How does a nanobody grip a surface where charged and greasy side chains sit side by side? The site in question, on a DUF3368 domain-containing protein from Cyanophyceae, mixes helices bearing glutamates with loops rich in leucine, valine and isoleucine. Covering those hydrocarbons is generally rewarding, but covering a carboxylate is costly unless the binder replaces the hydrogen bonds it had with water.

The target sequence: MPNPQVIVNTSPLLYLHQVGYLELLQRLYSQILTPPAVIEELAIGKNKGIDVPNIQAIEWISITLVKSVSLIPAIIDLGQGEAEVLALGLENPGSLLIFDDQLARRIADL

The starting nanobody: QVQLVESGGGSVQAGGSLRLSCAASGNTGSLYRMGWFRQGPGKEREGVASINIELDIAYYTDSVKGRFTISQDNAKNTIYLQMNSLKPEDTAMYFCAGGLSKKHTVLEPELFDYWGRGTQVTVSS

Folding the sequences together gives this model.
Amino acid sequence: MPNPQVIVNTSPLLYLHQVGYLELLQRLYSQILTPPAVIEELAIGKNKGIDVPNIQAIEWISITLVKSVSLIPAIIDLGQGEAEVLALGLENPGSLLIFDDQLARRIADL
Amino acid sequence: QVQLVESGGGSVQAGGSLRLSCAASGNTGSLYRMGWFRQGPGKEREGVASINIELDIAYYTDSVKGRFTISQDNAKNTIYLQMNSLKPEDTAMYFCAGGLSKKHTVLEPELFDYWGRGTQVTVSS
Repeated sequence: MPNPQVIVNTSPLLYLHQVGYLELLQRLYSQILTPPAVIEELAIGKNKGIDVPNIQAIEWISITLVKSVSLIPAIIDLGQGEAEVLALGLENPGSLLIFDDQLARRIADL
Repeated sequence: QVQLVESGGGSVQAGGSLRLSCAASGNTGSLYRMGWFRQGPGKEREGVASINIELDIAYYTDSVKGRFTISQDNAKNTIYLQMNSLKPEDTAMYFCAGGLSKKHTVLEPELFDYWGRGTQVTVSS
């Protein structure tokens, strides 16, 4: 079966990094995309002393720009990373969206 | 209010290099992001590169990756665009822009609040 393309939010990246299983994303999925908002959220966490992954140094994670601003949802309840992940999902049909760490926890249990 | 002044444009042969500068003045502490945009003849303005001022994180459009580098000197409230391996397709008016919003994509012109007058870059074949 072909491995799906995934678009991943901040929480799953942070969780998998902190439990030492970030590399499982590379083995499970054909392409891992993340938007700039996620990179900036992780950088803010690093400045606060949180142990965060250095996503920019990871060559198998593609930092992927949202091309159309109109796709970014204006929903008050969403963080910027979640909004950009949704917009990338609309621009890349068939992608699996990983928003929170619950799926990442299940992956780590494998 | 923020004022942006570009400099460093000019004419070069294909394969050459130029370095653009953009000096910001006024209430520059409010800027979240700065960037470079360009508009060629008969084309719409497109994002080239941008930088998050506080985090020092840069983003590029695909056509310039590996050839252009955006950087900043916070002491001078200035950003730069080092343009290497220039092609005739890079011929355009280059604009400096500054944005206040933490939202949205990093290269869309509608999300930037302040604009310079532009500096012309011409690349001859």

All structures and outcomes here are computed, not measured, with each change in binding reflecting how a model rates the predicted interface. Residues are numbered sequentially along each chain, not by an antibody scheme.

At the start, the binder surrounds target E40 with a salt bridge from R33 and hydrogen bonds from Y32, all in CDR1, and further hydrogen bonds from N52 and Y59 in CDR2. Binder L55 and I57 rest against neighboring helical residues, while CDR3 reaches across target P36, L65, V66 and V69. This design is the initial running best.

The first variant makes the CDR3 replacement L111I, which is predicted to be tolerated. Leucine touches target V69, whereas isoleucine, branching closer to the backbone, finds no lasting partner. That contact apparently contributes little here, and the running best keeps leucine.

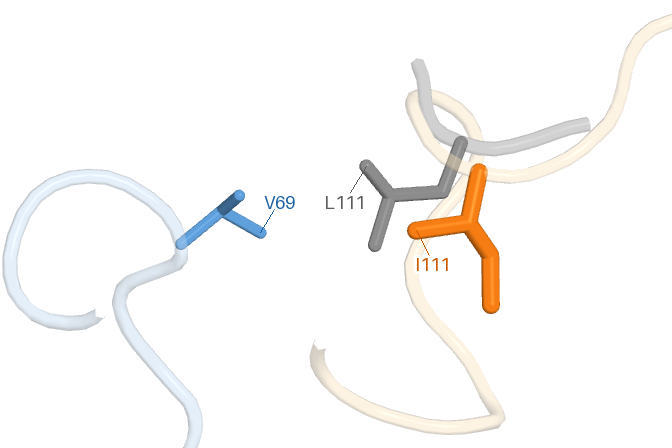
Binder L111I beside target V69, with the old side chain in gray, the new one in orange and target residues in blue. Each close-up shows one of several predicted models, with close polar atoms joined by dashes; some don't hold up in repeat predictions, and the text doesn't count them.

Pairing R33Y in CDR1 with L55H in CDR2 is predicted to be damaging. Tyrosine still hydrogen-bonds to target E40, but a neutral ring cannot reproduce arginine's salt bridge. Histidine retains only A43 of the target patch that leucine covered, giving up E40 and I44. Either loss could outweigh the new contacts of binder H104 with target A37 and E84, and the pair is dropped.

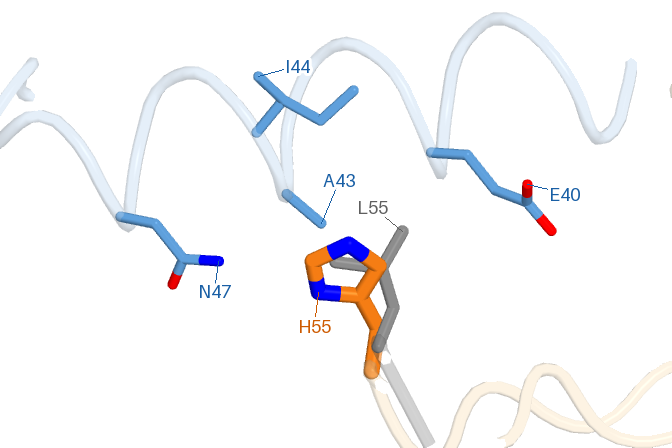
L55H with target E40, A43, I44 and N47.

Y32A, N52T, Y59S and L107V, spread over all three CDRs, are together predicted to be severely damaging. The original 32, 52 and 59 side chains hydrogen-bond to target E40, and L107 leans on target L65. The model cannot place this variant reliably, so there are no new contacts to read. Shortening so many interface side chains plausibly removes too much support.

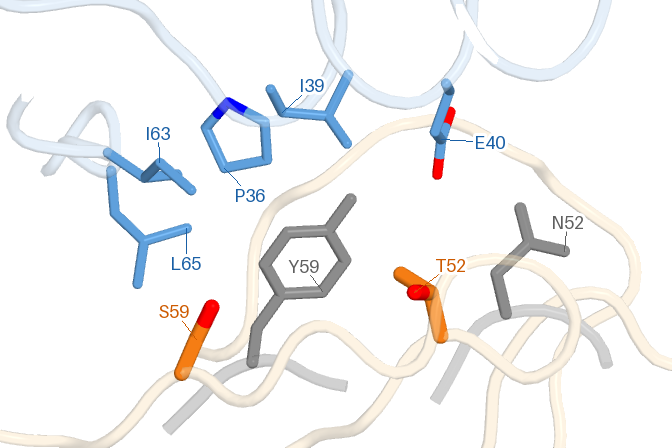
Y59S and N52T near target P36, I39, E40 and L65.

On its own, Y32F is predicted to be tolerated. Removing the hydroxyl ends this CDR1 residue's hydrogen bond to target E40 and leaves the ring just grazing it. The bond seems dispensable, perhaps because the glutamate has other partners. With nothing gained, tyrosine stays.

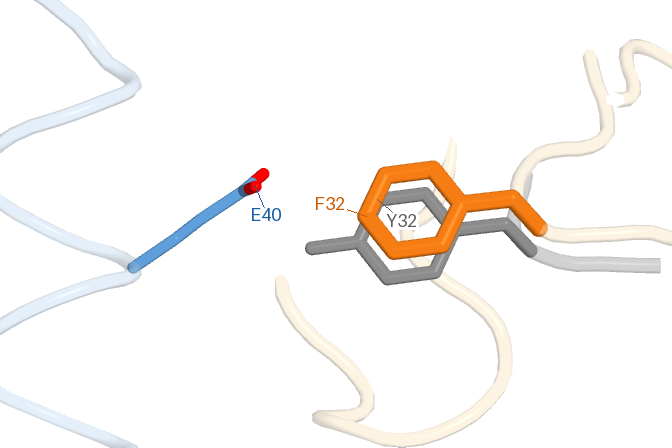
Y32F beside target E40.

T105G, in CDR3, is predicted to be advantageous. Threonine sits against target V66, while glycine instead makes a backbone hydrogen bond to target E84, which binder H104 now touches too. Glycine permits backbone angles that a branched residue resists, and this may let the loop settle closer. The variant becomes the running best.

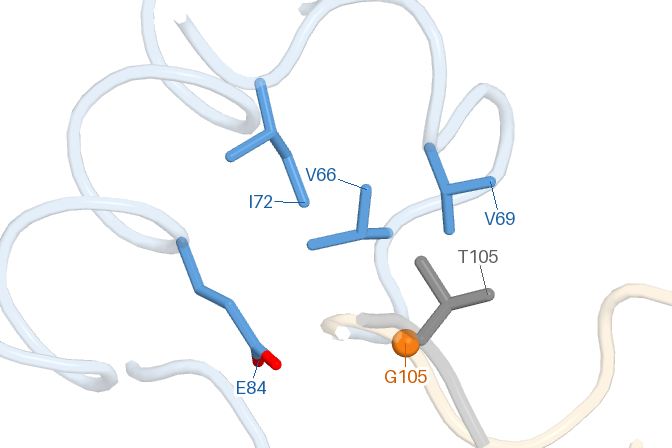
T105G among target V66, V69, I72 and E84.

For L55N in CDR2 with H104M and E108Y in CDR3, the prediction is severe damage. In the running best, L55 covers target E40, A43 and I44, H104 hydrogen-bonds to Q80 while touching I72, A83 and E84, and E108 meets K67 and V69. No dependable binding arrangement emerges for the variant, so the blame cannot be apportioned.

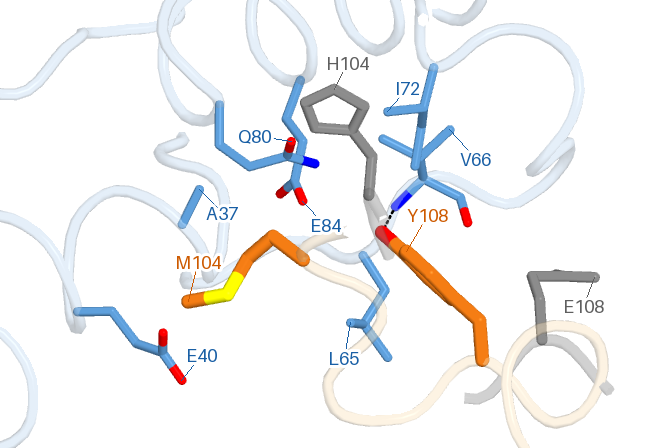
H104M and E108Y with target V66, I72, Q80 and E84.

R33N, G105N and L107W in combination are predicted to be highly damaging. They remove the charge that pairs with target E40, add a side chain where the binder backbone meets E84, and put a bulky indole where leucine fits against L65. Each is a plausible problem, but the modelled complex is too uncertain to tell them apart.

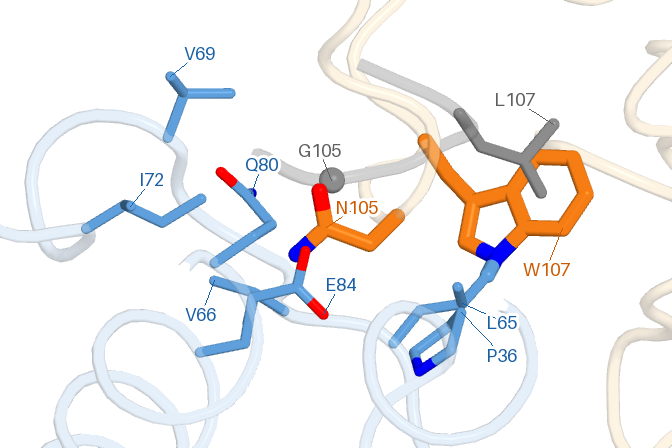
G105N and L107W near target L65, V66 and E84.

A variant combining I53L in CDR2 with K103R, H104G and E108V in CDR3 is predicted to be advantageous. Position 53 stays off the target. R103 brushes target I72, P73, Q80 and E84, where lysine had no regular partner, and G104 trades histidine's contacts for a backbone hydrogen bond to E84. V108 keeps the contacts with K67 and V69, offering a nonpolar surface that may suit them better. Binder Y32 loses its hydrogen bond to E40, and I57 its contact there. No single replacement can claim the gain, and all four enter the running best.

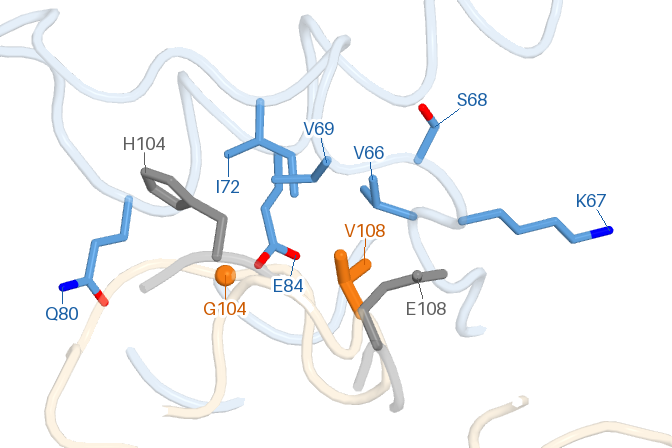
H104G and E108V with target K67, V69, Q80 and E84.

The CDR3 replacements L100V, V108I and L111Y are jointly predicted to be advantageous. Position 100 remains out of contact, but I108 spreads along the target loop from V66 to V69, and the larger Y111 adds I72 to V69. Binder R103 now hydrogen-bonds to the backbone of target L78 and rests on Q80. Both glycines lose their bonds to E84, so those bonds appear negotiable when other contacts grow. This is the new running best.

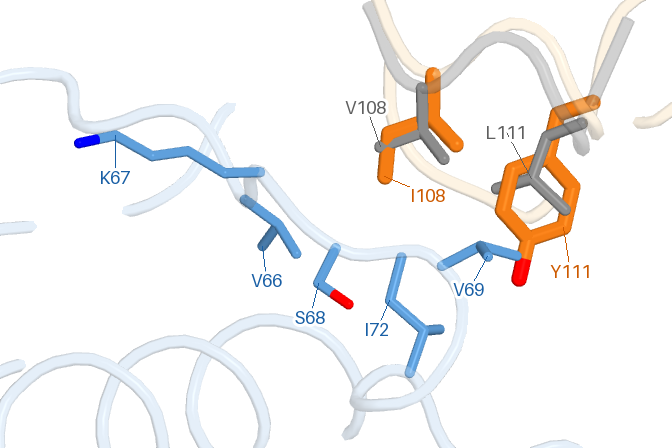
V108I and L111Y along target V66, K67, S68, V69 and I72.

With Y32R in CDR1, I57S in CDR2 and R103V in CDR3, the variant is predicted to be severely damaging. R32 makes no salt bridge and loses even tyrosine's faint touch on target E40. S57 gains a hydrogen bond to E40 but abandons I39. V103 still meets Q80, yet its side chain cannot bond to the L78 backbone, and binder K102 loses its backbone bond to Q80. Another partner for E40 evidently does not cover these losses.

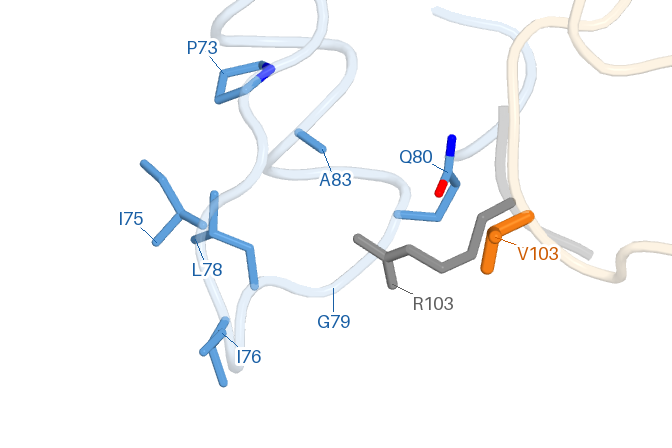
R103V near target P73, I75, L78 and Q80.

I108V and F112Y, both in CDR3, are predicted to be advantageous together. Valine covers the same target stretch as isoleucine, and position 112 stays clear of the target. The differences appear nearby: binder Y111 leaves I72 and hydrogen-bonds to the S70 backbone, R103 gains P73, and K102 swaps its backbone bond to Q80 for a packing contact. The loop may be seated better, though the edited residues' own contacts do not explain the gain. Both are carried forward.

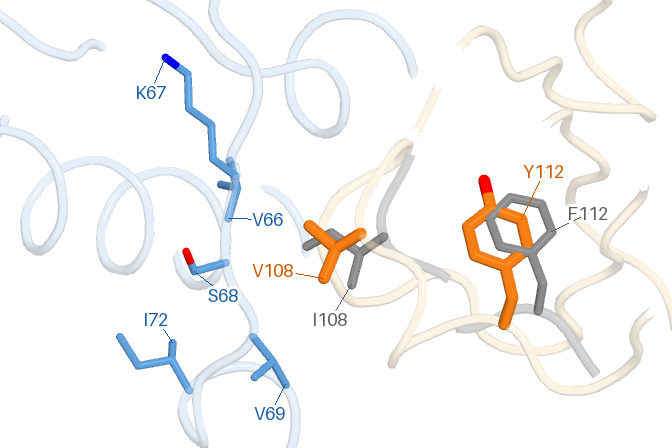
I108V and F112Y with target V66, K67, S68 and V69.

Making R103G and Y111L in this running best is predicted to be very damaging. R103 lies against target P73 and hydrogen-bonds to the backbones of I75 and L78, whereas glycine only skims Q80. Leucine at 111 keeps V69 but forfeits P73 and the bond to S70. Binder K102 also leaves Q80, and Y59 picks up target I63. CDR3 seems to lose much of its hold on the target backbone.

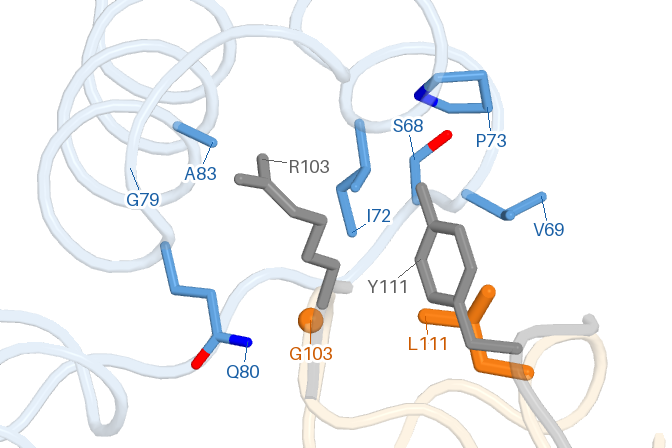
R103G and Y111L among target V69, P73, G79 and Q80.

Severe damage is predicted for L55H and Y59F in CDR2 combined with L107E in CDR3. The model finds no trustworthy placement for this variant. Chemically, it makes the leucine over target A43 and I44 polar, deletes a hydroxyl bonded to E40, and offers a charge to hydrophobic L65. Any of these might be responsible.

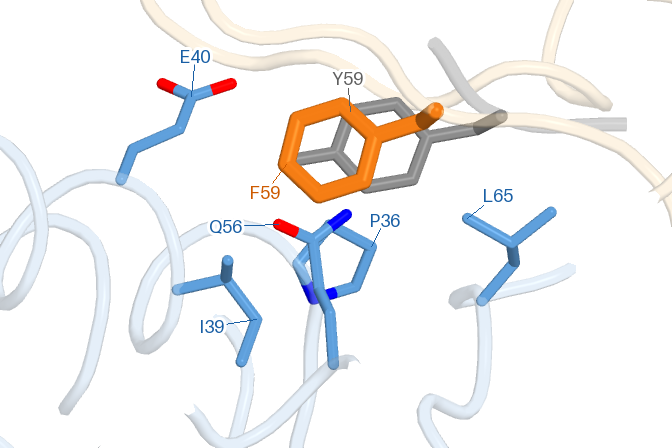
Y59F near target P36, I39, E40 and L65.

Y32S and R33N in CDR1, plus L107V and E110A in CDR3, are predicted to be strongly damaging. Neither shortened CDR1 residue holds on to the target, so the E40 salt bridge disappears. V107 still reaches L65, but A110 retains little of glutamate's contact with V69. Binder Y59 gains I63 and L65, while L55 slips off I44, K102 leaves Q80 and R103 loses its bond to I75. The salt bridge is a reasonable suspect, though it is not tested alone.

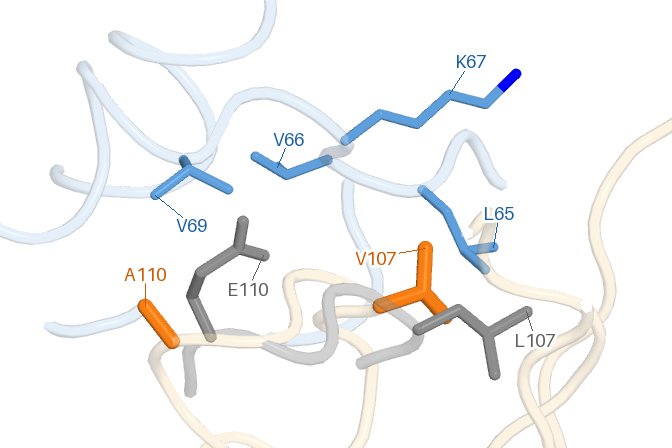
L107V and E110A with target L65, V66, K67 and V69.

The single CDR2 replacement I57N is predicted to be severely damaging. Isoleucine meets target I39, hydrocarbon against hydrocarbon. Asparagine instead touches E40 and hydrogen-bonds to Q56. CDR3 shifts too, with R103 losing P73 and its bond to I75, although Y111 regains I72 and K102 its backbone bond to Q80. As with serine here, a new hydrogen bond seems a poor exchange for covering I39.

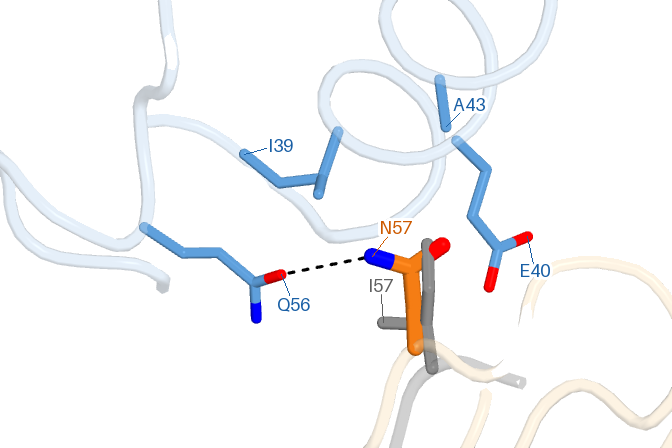
I57N among target I39, E40, A43 and Q56.

R103I, alone in CDR3, is predicted to be highly damaging. Arginine's contact with target P73 and its bonds to the I75 and L78 backbones give way to a glancing touch on A83. Its long side chain can deliver hydrogen-bond donors to backbone carbonyls, which isoleucine cannot do. The same limitation applies to the valine and glycine tried earlier.

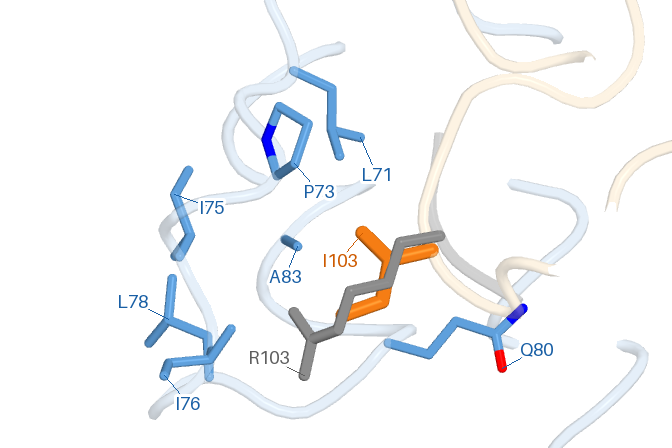
R103I near target P73, I75, L78 and A83.

Two modest CDR3 replacements, G105S and E110D, are predicted to be severely damaging as a pair. Where glycine only grazes target V66 and E84, serine presses against V66 and bonds to its backbone. D110 keeps the V69 contact. Binder K102 and Y111 gain hydrogen bonds, but V108 loses V66 and S68, and R103 loses P73. The loop may be displaced despite its extra bonds.

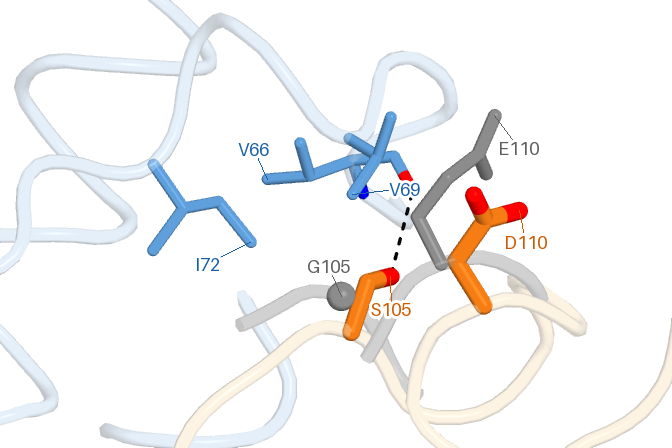
G105S and E110D with target V66, V69 and I72.

Enlarging three CDR3 residues through G105Q, L107F and V108I is predicted to be very damaging. Q105 reaches target I72 and hydrogen-bonds to E84, and F107 stays on L65. However, I108 meets only V69 and I72 in place of the whole V66 to V69 stretch, K102 leaves Q80, and R103 loses P73 and its bond to I75. Isoleucine fitted at 108 before, which suggests crowding by the combination.

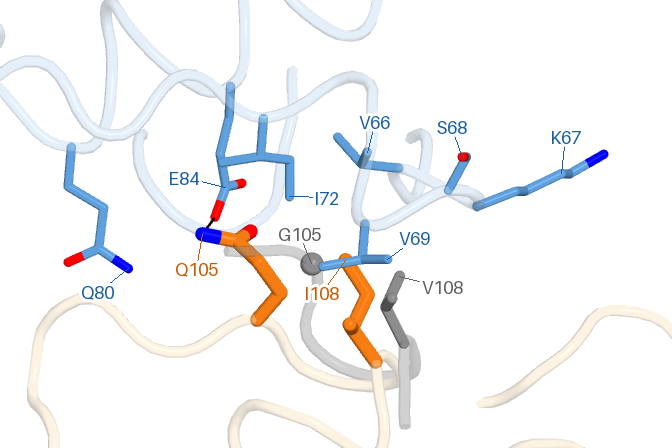
V108I and G105Q with target V66, V69, I72 and E84.

The best design overall is the one reached with I108V and F112Y. Relative to the start it carries I53L, L100V, K103R, H104G, T105G, E108V, L111Y and F112Y. Its modelled interface is confident, and it is predicted to bind far better.

Its sequence: QVQLVESGGGSVQAGGSLRLSCAASGNTGSLYRMGWFRQGPGKEREGVASINLELDIAYYTDSVKGRFTISQDNAKNTIYLQMNSLKPEDTAMYFCAGGVSKRGGVLVPEYYDYWGRGTQVTVSS

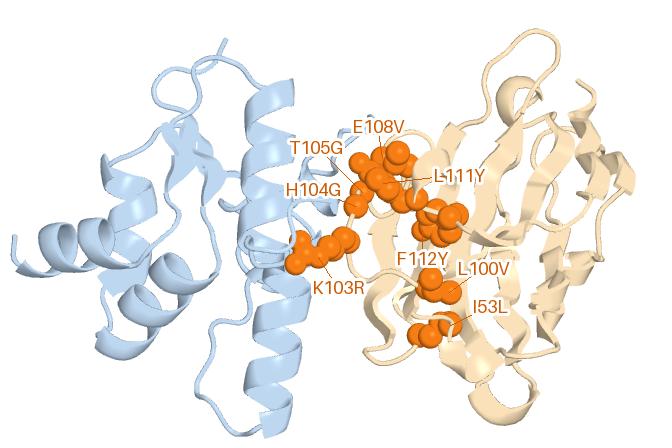
The whole final complex, with the target in pale blue, the binder in pale orange and side chains that differ from the start as orange spheres.

On the target's helical face, the predictions favor a binder that meets E40 with the positive charge of R33 and the hydrogen bonds of N52 and Y59, flanked by hydrophobic side chains: I57 on target I39, and L55 on A43 and I44. The Y32 hydroxyl appears optional. Along the target's loops, they favor aliphatic residues at binder 106 to 108 to cover L65 to V69, tyrosine at 111 to reach P73 and the S70 backbone, and arginine at 103 to bond with the I75 and L78 backbones, with glycine at 105 apparently giving the loop room.

The evidence is most direct for I57, R103 and G105, each supported by a single replacement, while the other preferences rest on combined changes and modelled contacts. The predictions argue against a polar residue at 57, a nonpolar one at 103, a side chain at 105 or losing the charge at 33, and against adding hydrogen bonds at the expense of hydrophobic fit.